# Designing a minibinder for a DUF2325 domain

The target is a DUF2325 domain-containing protein from Lachnospiraceae.

Target sequence: MSVVIVGGHDRMVSQYKKICKEHKCKVKVFTQMRADFCNQIGKPDAVILFTNTVSHKMVRCAVAEAEKNDAEIIRSHTSSQAALNKILSQICA

Starting binder sequence: GSSSSIEIVAIRRERDADGRPMTTIIVRARGRRWYFIYEGDLSPEEEEEKIREIIRWLRENYLR

Backbone model:
């Protein structure tokens, strides 16, 4: 099971990765736009958008890649550890 | 119009891992399910507001 997280806070990246590891999910976390971002997403099983802190350009790219790969698409207006744990318990089972 | 292609499937009251309330609005657009997650229990007025925002957001980011 692989997950891409788009957005959230830079300071939470290590915690997002720790939580995903506890759920035995591979993760890539993109909290800022990067060169070649769309190509770096790969083929995840799910895309989680914490969109309160991301650019619309990142959102559009992530959504397009998720659709192309039949990935689950979750947009969350809370980026807390508790919310991520709940989301992962539903998709990484 | 693209508004006819967006359906609200369900609104679920859930709890996060700490037991705090969160609201999940499940939407279908172009045959694909989306999960929109909000902190807290949304009132009926807040649900209507978020649904309008979701439709606008999907039109801008997915249905263009």

All structures and binding effects here are computed rather than measured, and may be mistaken.

## The binder's helix and third strand

In the binder's helix, Trp57 rests against the target's Leu49, Val59 and Arg75, and Asn61 against Val59. Does mutating tryptophan 57 to valine and asparagine 61 to glutamate improve predicted binding, or is it a liability?

Prediction: It's a major liability. Val57 only grazes the target's Arg75, while Glu61 forms a salt bridge with it. Lost hydrophobic contact is a plausible cause, though the mutations are not separated. The starting binder remains the working design.

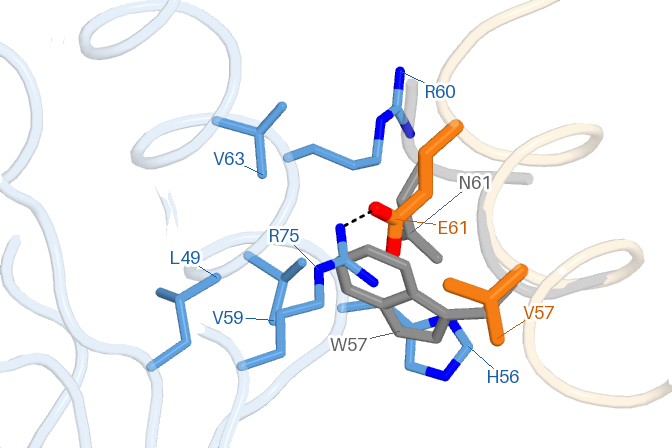
Tryptophan 57 to valine and asparagine 61 to glutamate near the target's Leu49, Val59 and Arg75, with old side chains gray, new ones orange and target residues blue. Only one of the repeated predictions is pictured each time, with dashes for its possible hydrogen bonds; some don't hold up in repeat predictions, and the text doesn't count them.

The binder's Trp34, on its third strand, lies against the target's Val63 and Ile73. What does tryptophan 34 to phenylalanine do to predicted affinity?

Prediction: It raises it. Phe34 keeps the contact with Ile73, and a smaller, wholly nonpolar ring may fit this hydrophobic spot more comfortably. This variant becomes the working design.

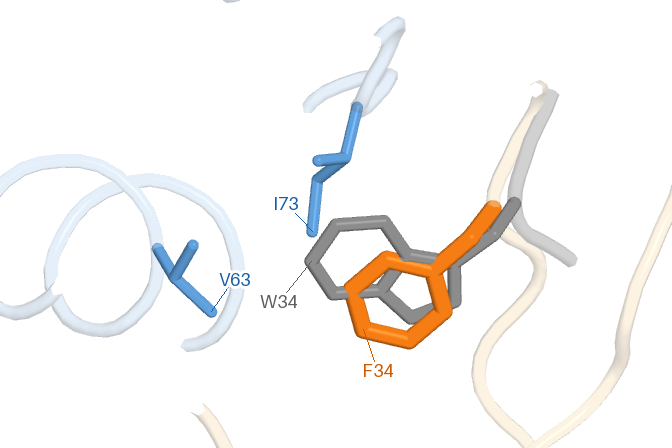
Tryptophan 34 to phenylalanine beside the target's Val63 and Ile73.

The binder's Ile37 makes backbone hydrogen bonds with the target's Arg75 and His77, and touches Ile74, Ser76 and Ile87. Would isoleucine 37 to valine weaken or strengthen the modelled grip?

Prediction: Neither, the grip is essentially unchanged. Valine gives up Ile74 but keeps the rest, probably because it shares isoleucine's strand-friendly branching at the beta carbon. It is not adopted.

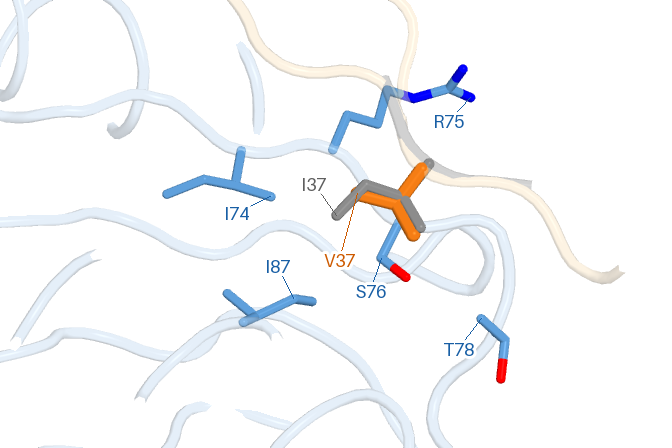
Isoleucine 37 to valine among the target's Ile74, Ser76 and Ile87.

Ile37 has those same contacts, and the binder's Arg15, on the first strand, just brushes the target's Lys86. Do arginine 15 to tyrosine and isoleucine 37 to glutamine help or hurt predicted binding?

Prediction: They hurt it badly, and both are dropped. Tyr15's backbone bonds to the target's Lys86. Gln37 bonds to the backbone of Ala83 but leaves Ile74 and Ile87, and the binder's Ala17 and Asp18 lose the target's Ala82. A polar group may suit this hydrophobic site poorly, though either mutation could be responsible.

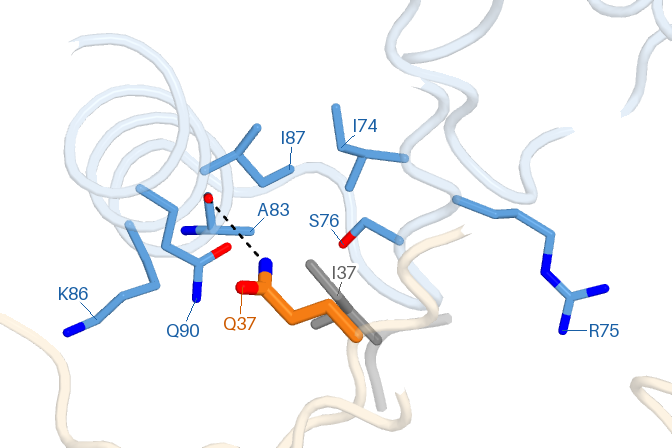
Isoleucine 37 to glutamine near the target's Ile74, Ala83, Lys86 and Ile87.

## Around the end of the binder's helix

The binder's Asn61 touches the target's Val59 and Arg60. What happens to computed affinity with asparagine 61 to tyrosine?

Prediction: It stays about level. Tyr61 keeps both contacts and also lies against the target's His56, hydrogen bonding to it. The contacts don't explain why this brings no gain. Asn61 stays.

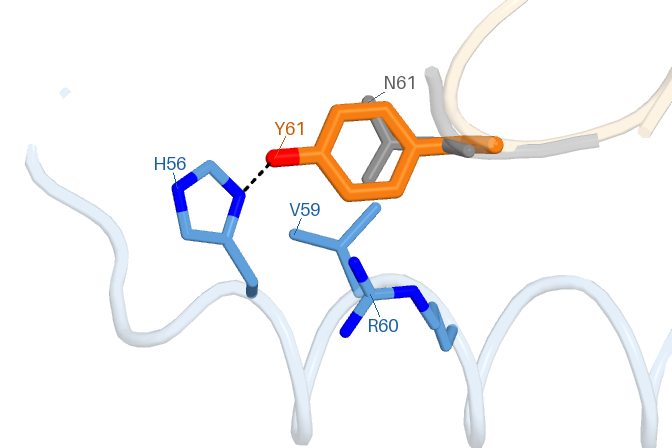
Asparagine 61 to tyrosine beside the target's His56, Val59 and Arg60.

The binder's Arg33, on the third strand, hardly reaches the target's Ile73. Does arginine 33 to lysine loosen or tighten the predicted hold?

Prediction: Neither. Lysine is just as distant and keeps the positive charge, so the target probably meets much the same surface. Arg33 stays.

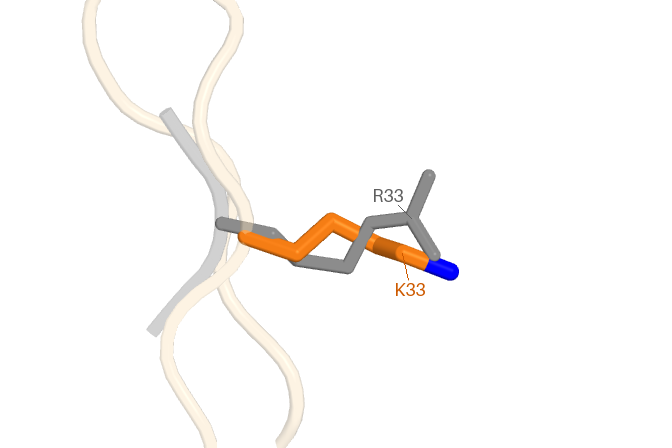
Arginine 33 to lysine, with no target residue near enough to draw.

The binder's Glu39 touches the target's Thr78, while its helical Tyr62 covers Val63 and Glu67 and hydrogen bonds to the latter. Are glutamate 39 to methionine and tyrosine 62 to arginine an asset or a liability for modelled binding?

Prediction: They're a liability, and are set aside. Met39 scarcely reaches Thr78, and Arg62 finds no stable partner, although the binder's Leu63 now meets the target's Ala64. Losing the tyrosine's contacts may be the cost, but this pair cannot settle that.

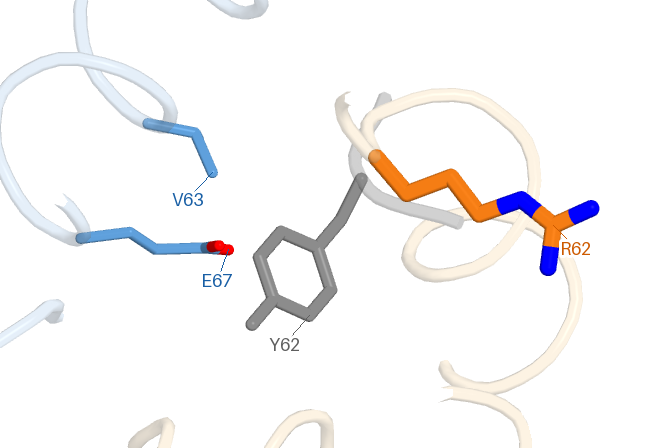
Tyrosine 62 to arginine near the target's Val63 and Glu67.

The binder's Glu60 hydrogen bonds to the target's Arg60 through its backbone. How does glutamate 60 to tyrosine affect predicted affinity?

Prediction: It leaves it about the same. Tyr60 leans on the target's His56 in place of that bond, which suggests the bond is dispensable. The working design is unchanged.

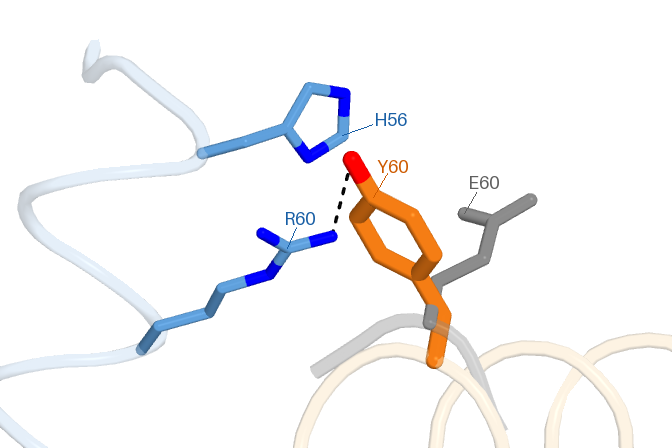
Glutamate 60 to tyrosine near the target's His56 and Arg60.

Starting again from Glu60 and its backbone bond, would glutamate 60 to aspartate weaken or strengthen the computed grip?

Prediction: Neither. Asp60 only skims the target's Arg60, and the binder's Glu14 slips off the target's Lys86. With both substitutions tolerated, binder position 60 seems to contribute little. Glu60 stays.

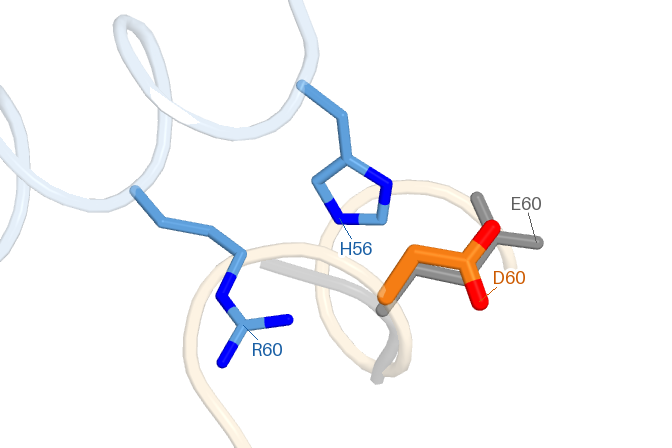
Glutamate 60 to aspartate near the target's His56 and Arg60.

## The strand pairing and its flanks

The binder's Arg33 barely meets the target's Ile73, while Tyr35 pairs its backbone with Ile73 and Arg75 and rests on Ile74. Do arginine 33 to leucine and tyrosine 35 to glutamate improve or impair predicted binding?

Prediction: They impair it severely, and are discarded. No reliable bound arrangement emerges, so there are no contacts to read. Removing a positive charge and adding a negative one near the target's Glu72 might be unfavorable.

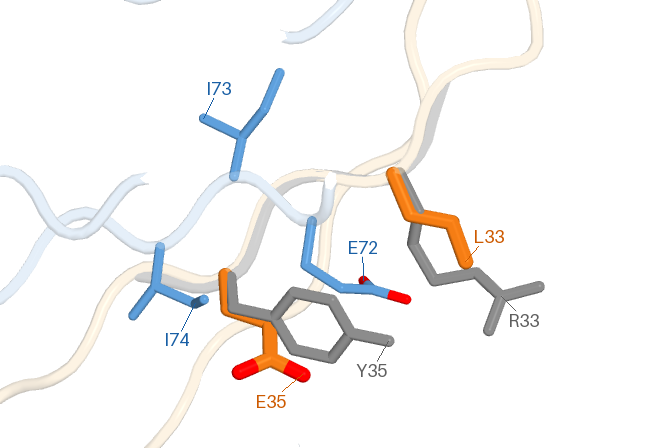
Arginine 33 to leucine and tyrosine 35 to glutamate, laid onto the earlier design's pose by the target's Glu72, Ile73 and Ile74.

With Tyr35 again paired to the target's strand and touching Ile74, what does tyrosine 35 to glutamine do to expected affinity?

Prediction: It leaves it essentially unchanged. Gln35 keeps the backbone bonds and the Ile74 contact, so the ring appears unnecessary. The previous loss may therefore reflect glutamate's charge, Leu33, or both. Tyr35 stays.

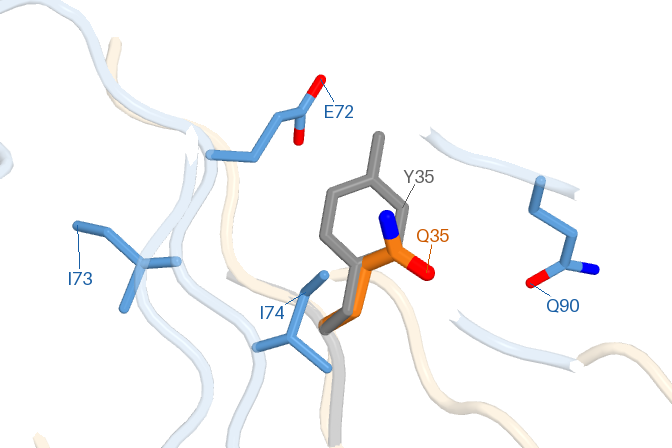
Tyrosine 35 to glutamine beside the target's Ile73 and Ile74.

The binder's Glu14 touches the target's Lys86 and hydrogen bonds to Gln90, and its Phe36 lies on the target's Arg75. Would glutamate 14 to glutamine and phenylalanine 36 to tryptophan weaken or strengthen the modelled grip?

Prediction: They weaken it greatly, and no trustworthy complex results. Losing the charge near Lys86 or crowding Arg75 with a larger ring could each contribute. Neither is kept.

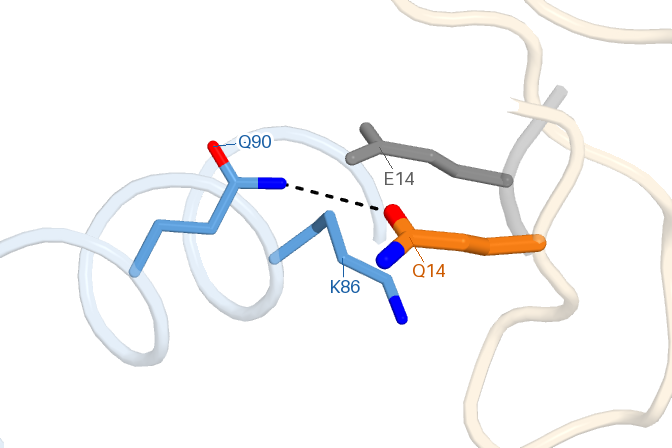
Glutamate 14 to glutamine near the target's Lys86 and Gln90.

In the working design, Trp57 covers the target's Leu49, Val59, Val63 and Arg75. Does tryptophan 57 to glutamate improve predicted binding, or is it a liability?

Prediction: It's a serious liability. Glu57 forms a salt bridge with Arg75 but abandons the three hydrophobic residues, and the binder's Tyr62 loses its bond to the target's Glu67. An ion pair apparently cannot replace a broad ring here, which fits the earlier valine variant too. Trp57 stays.

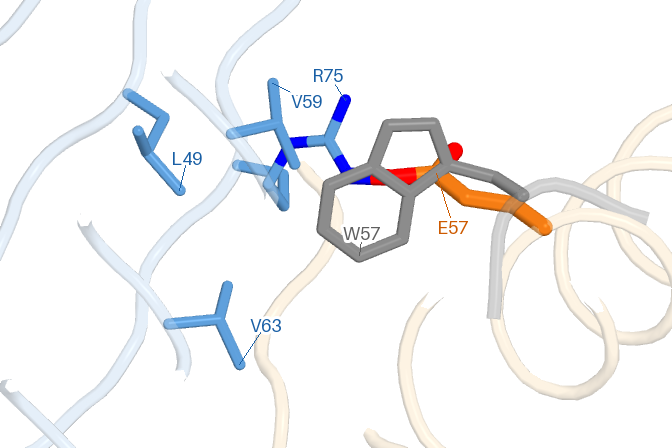
Tryptophan 57 to glutamate facing the target's Leu49, Val59, Val63 and Arg75.

The binder's Trp57 covers that patch, and its Ile37 sits against the target's Ile74, Ser76 and Ile87. What do isoleucine 37 to histidine and tryptophan 57 to aspartate do to computed affinity?

Prediction: They lower it sharply, leaving no dependable pose. Both put polar groups at hydrophobic sites, and the glutamate result suggests Asp57 alone might suffice. Both are dropped.

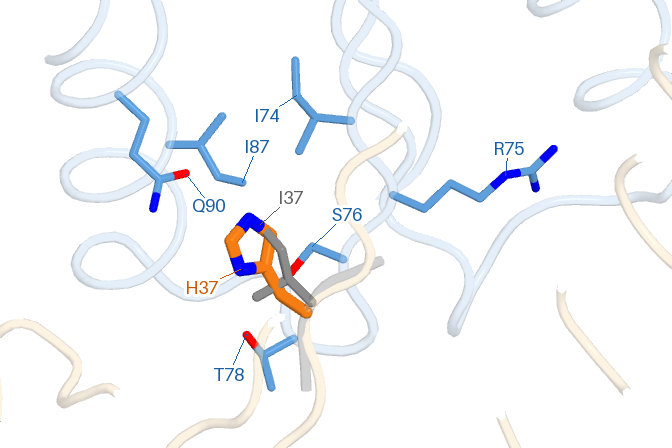
Isoleucine 37 to histidine near the target's Ile74, Ser76 and Ile87.

## The loop by the target's Ala82 and the third strand

The binder's loop residue Ala17 touches the target's Ala82 and shares a backbone hydrogen bond with it, while Glu39 touches the target's Thr78. Would alanine 17 to glutamate and glutamate 39 to alanine loosen or tighten the predicted hold?

Prediction: Neither. Those contacts survive, and Glu17 also reaches the target's Asn85. Position 39 seems not to need a long acidic side chain, unless the two effects cancel. The pair is not adopted.

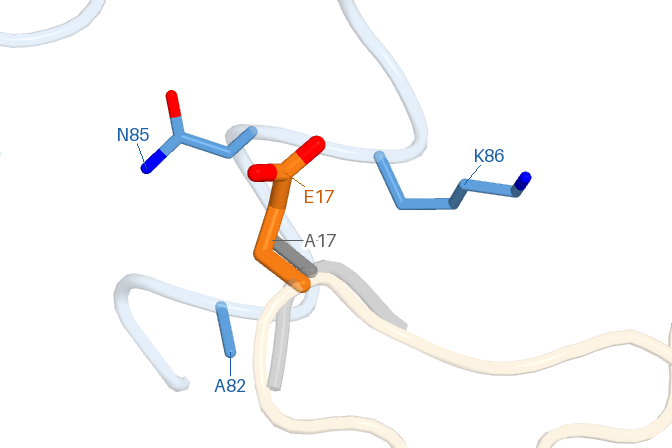
Alanine 17 to glutamate near the target's Ala82 and Asn85.

The binder's Asp16, just before the loop, rests on the target's Ala82. Does aspartate 16 to glutamate help or hurt modelled binding?

Prediction: It hurts it greatly, although Glu16 touches both Ala82 and Ala83. The contacts don't account for this; perhaps the shorter aspartate helps shape the loop. Asp16 stays.

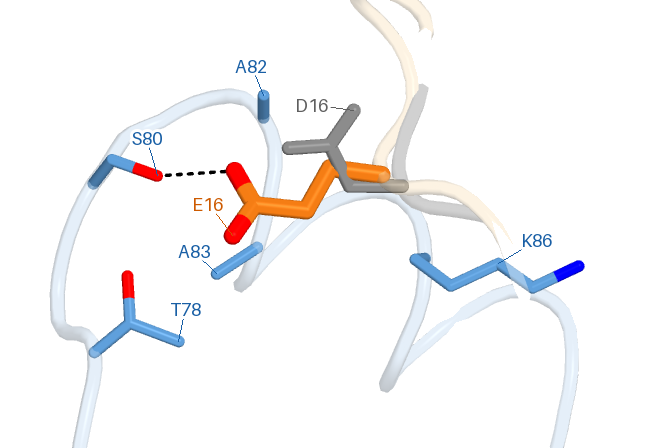
Aspartate 16 to glutamate beside the target's Ala82 and Ala83.

The binder's Ala17 meets the target's Ala82, and its Phe36 meets Arg75. How do alanine 17 to leucine and phenylalanine 36 to arginine affect predicted affinity?

Prediction: They lower it steeply, and no credible pose is found. Arg36 could repel the target's Arg75, though Leu17 cannot be ruled out. Neither is kept.

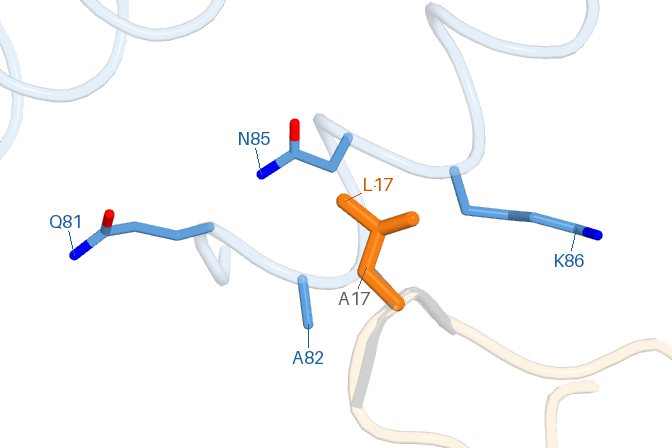
Alanine 17 to leucine, laid onto the earlier design's pose near the target's Ala82 and Asn85.

The binder's Ile37 pairs with the target's backbone and touches Ile74, Ser76 and Ile87. Would isoleucine 37 to leucine weaken or strengthen the computed grip?

Prediction: It weakens it greatly. Leu37 retains all those partners, so they don't explain the loss, though the binder's Met22 leaves the target's Lys86 and Glu14 forms a salt bridge there. Shape may matter: valine is beta-branched like isoleucine, while leucine, glutamine and histidine are not. Ile37 stays.

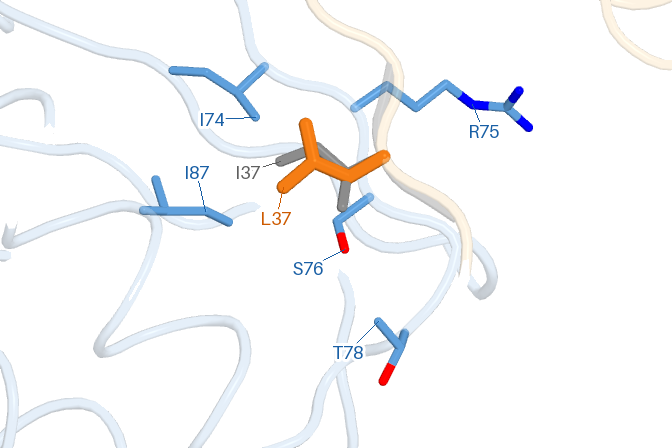
Isoleucine 37 to leucine among the target's Ile74, Ser76 and Ile87.

The binder's Ala17 sits on the target's Ala82. Its Arg32 bonds to the target's backbone at Ala66 and Ala71, touches Glu67 and Ile73, and forms a salt bridge with Asp70. Do alanine 17 to serine and arginine 32 to glutamine improve or impair predicted binding?

Prediction: They improve it. Ser17 keeps the backbone pairing and adds a side-chain hydrogen bond to Ala82's backbone. Gln32 loses Asp70 and Ala66 but keeps the others. Serine may steady the loop, and the salt bridge may be dispensable, but the credit cannot be divided. This variant becomes the working design.

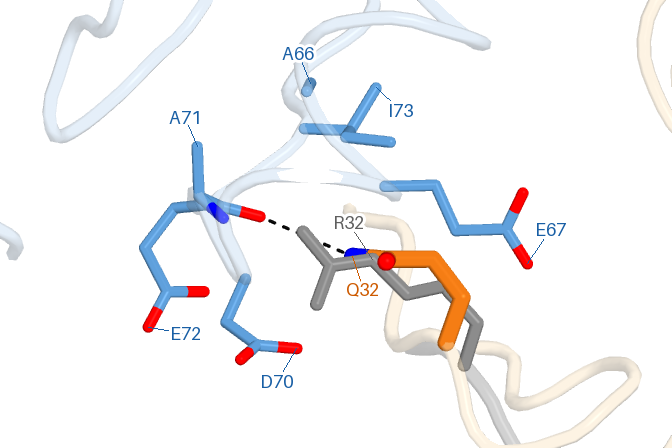
Arginine 32 to glutamine near the target's Glu67, Asp70, Ala71 and Ile73.

## What the target wants from a binder

The best design carries alanine 17 to serine, arginine 32 to glutamine and tryptophan 34 to phenylalanine. It is predicted to bind far better than the starting binder, with a confidently modelled interface.

Final binder sequence: GSSSSIEIVAIRRERDSDGRPMTTIIVRARGQRFYFIYEGDLSPEEEEEKIREIIRWLRENYLR

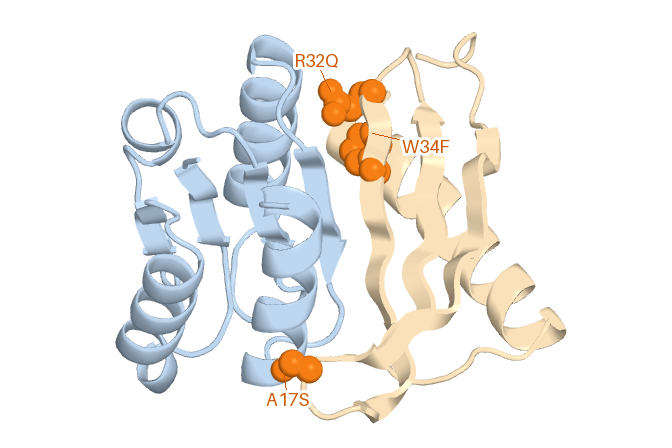
The whole final complex, with the target pale blue, the binder pale orange and side chains that differ from the start as orange spheres.

The predictions favor a binder strand whose positions 35 and 37 pair with the target's backbone at Ile73, Arg75 and His77. Position 37 does best with a beta-branched hydrophobic residue, while 35 accepts tyrosine or glutamine. Phenylalanine is preferred to tryptophan at 34, and Trp57 supplies a broad ring over the target's Leu49, Val59 and Arg75. Near the target's Ala82, they favor the short Asp16, and Ser17 does well in combination with Gln32 on the third strand.

The binder's Phe36 and Tyr62 seem worth keeping, though they are only changed in paired mutations, while positions 60 and 61 tolerate some variety. The predictions argue against leucine or polar residues at 37, small or acidic residues at 57, lengthening Asp16, and trading hydrophobic contact for a salt bridge.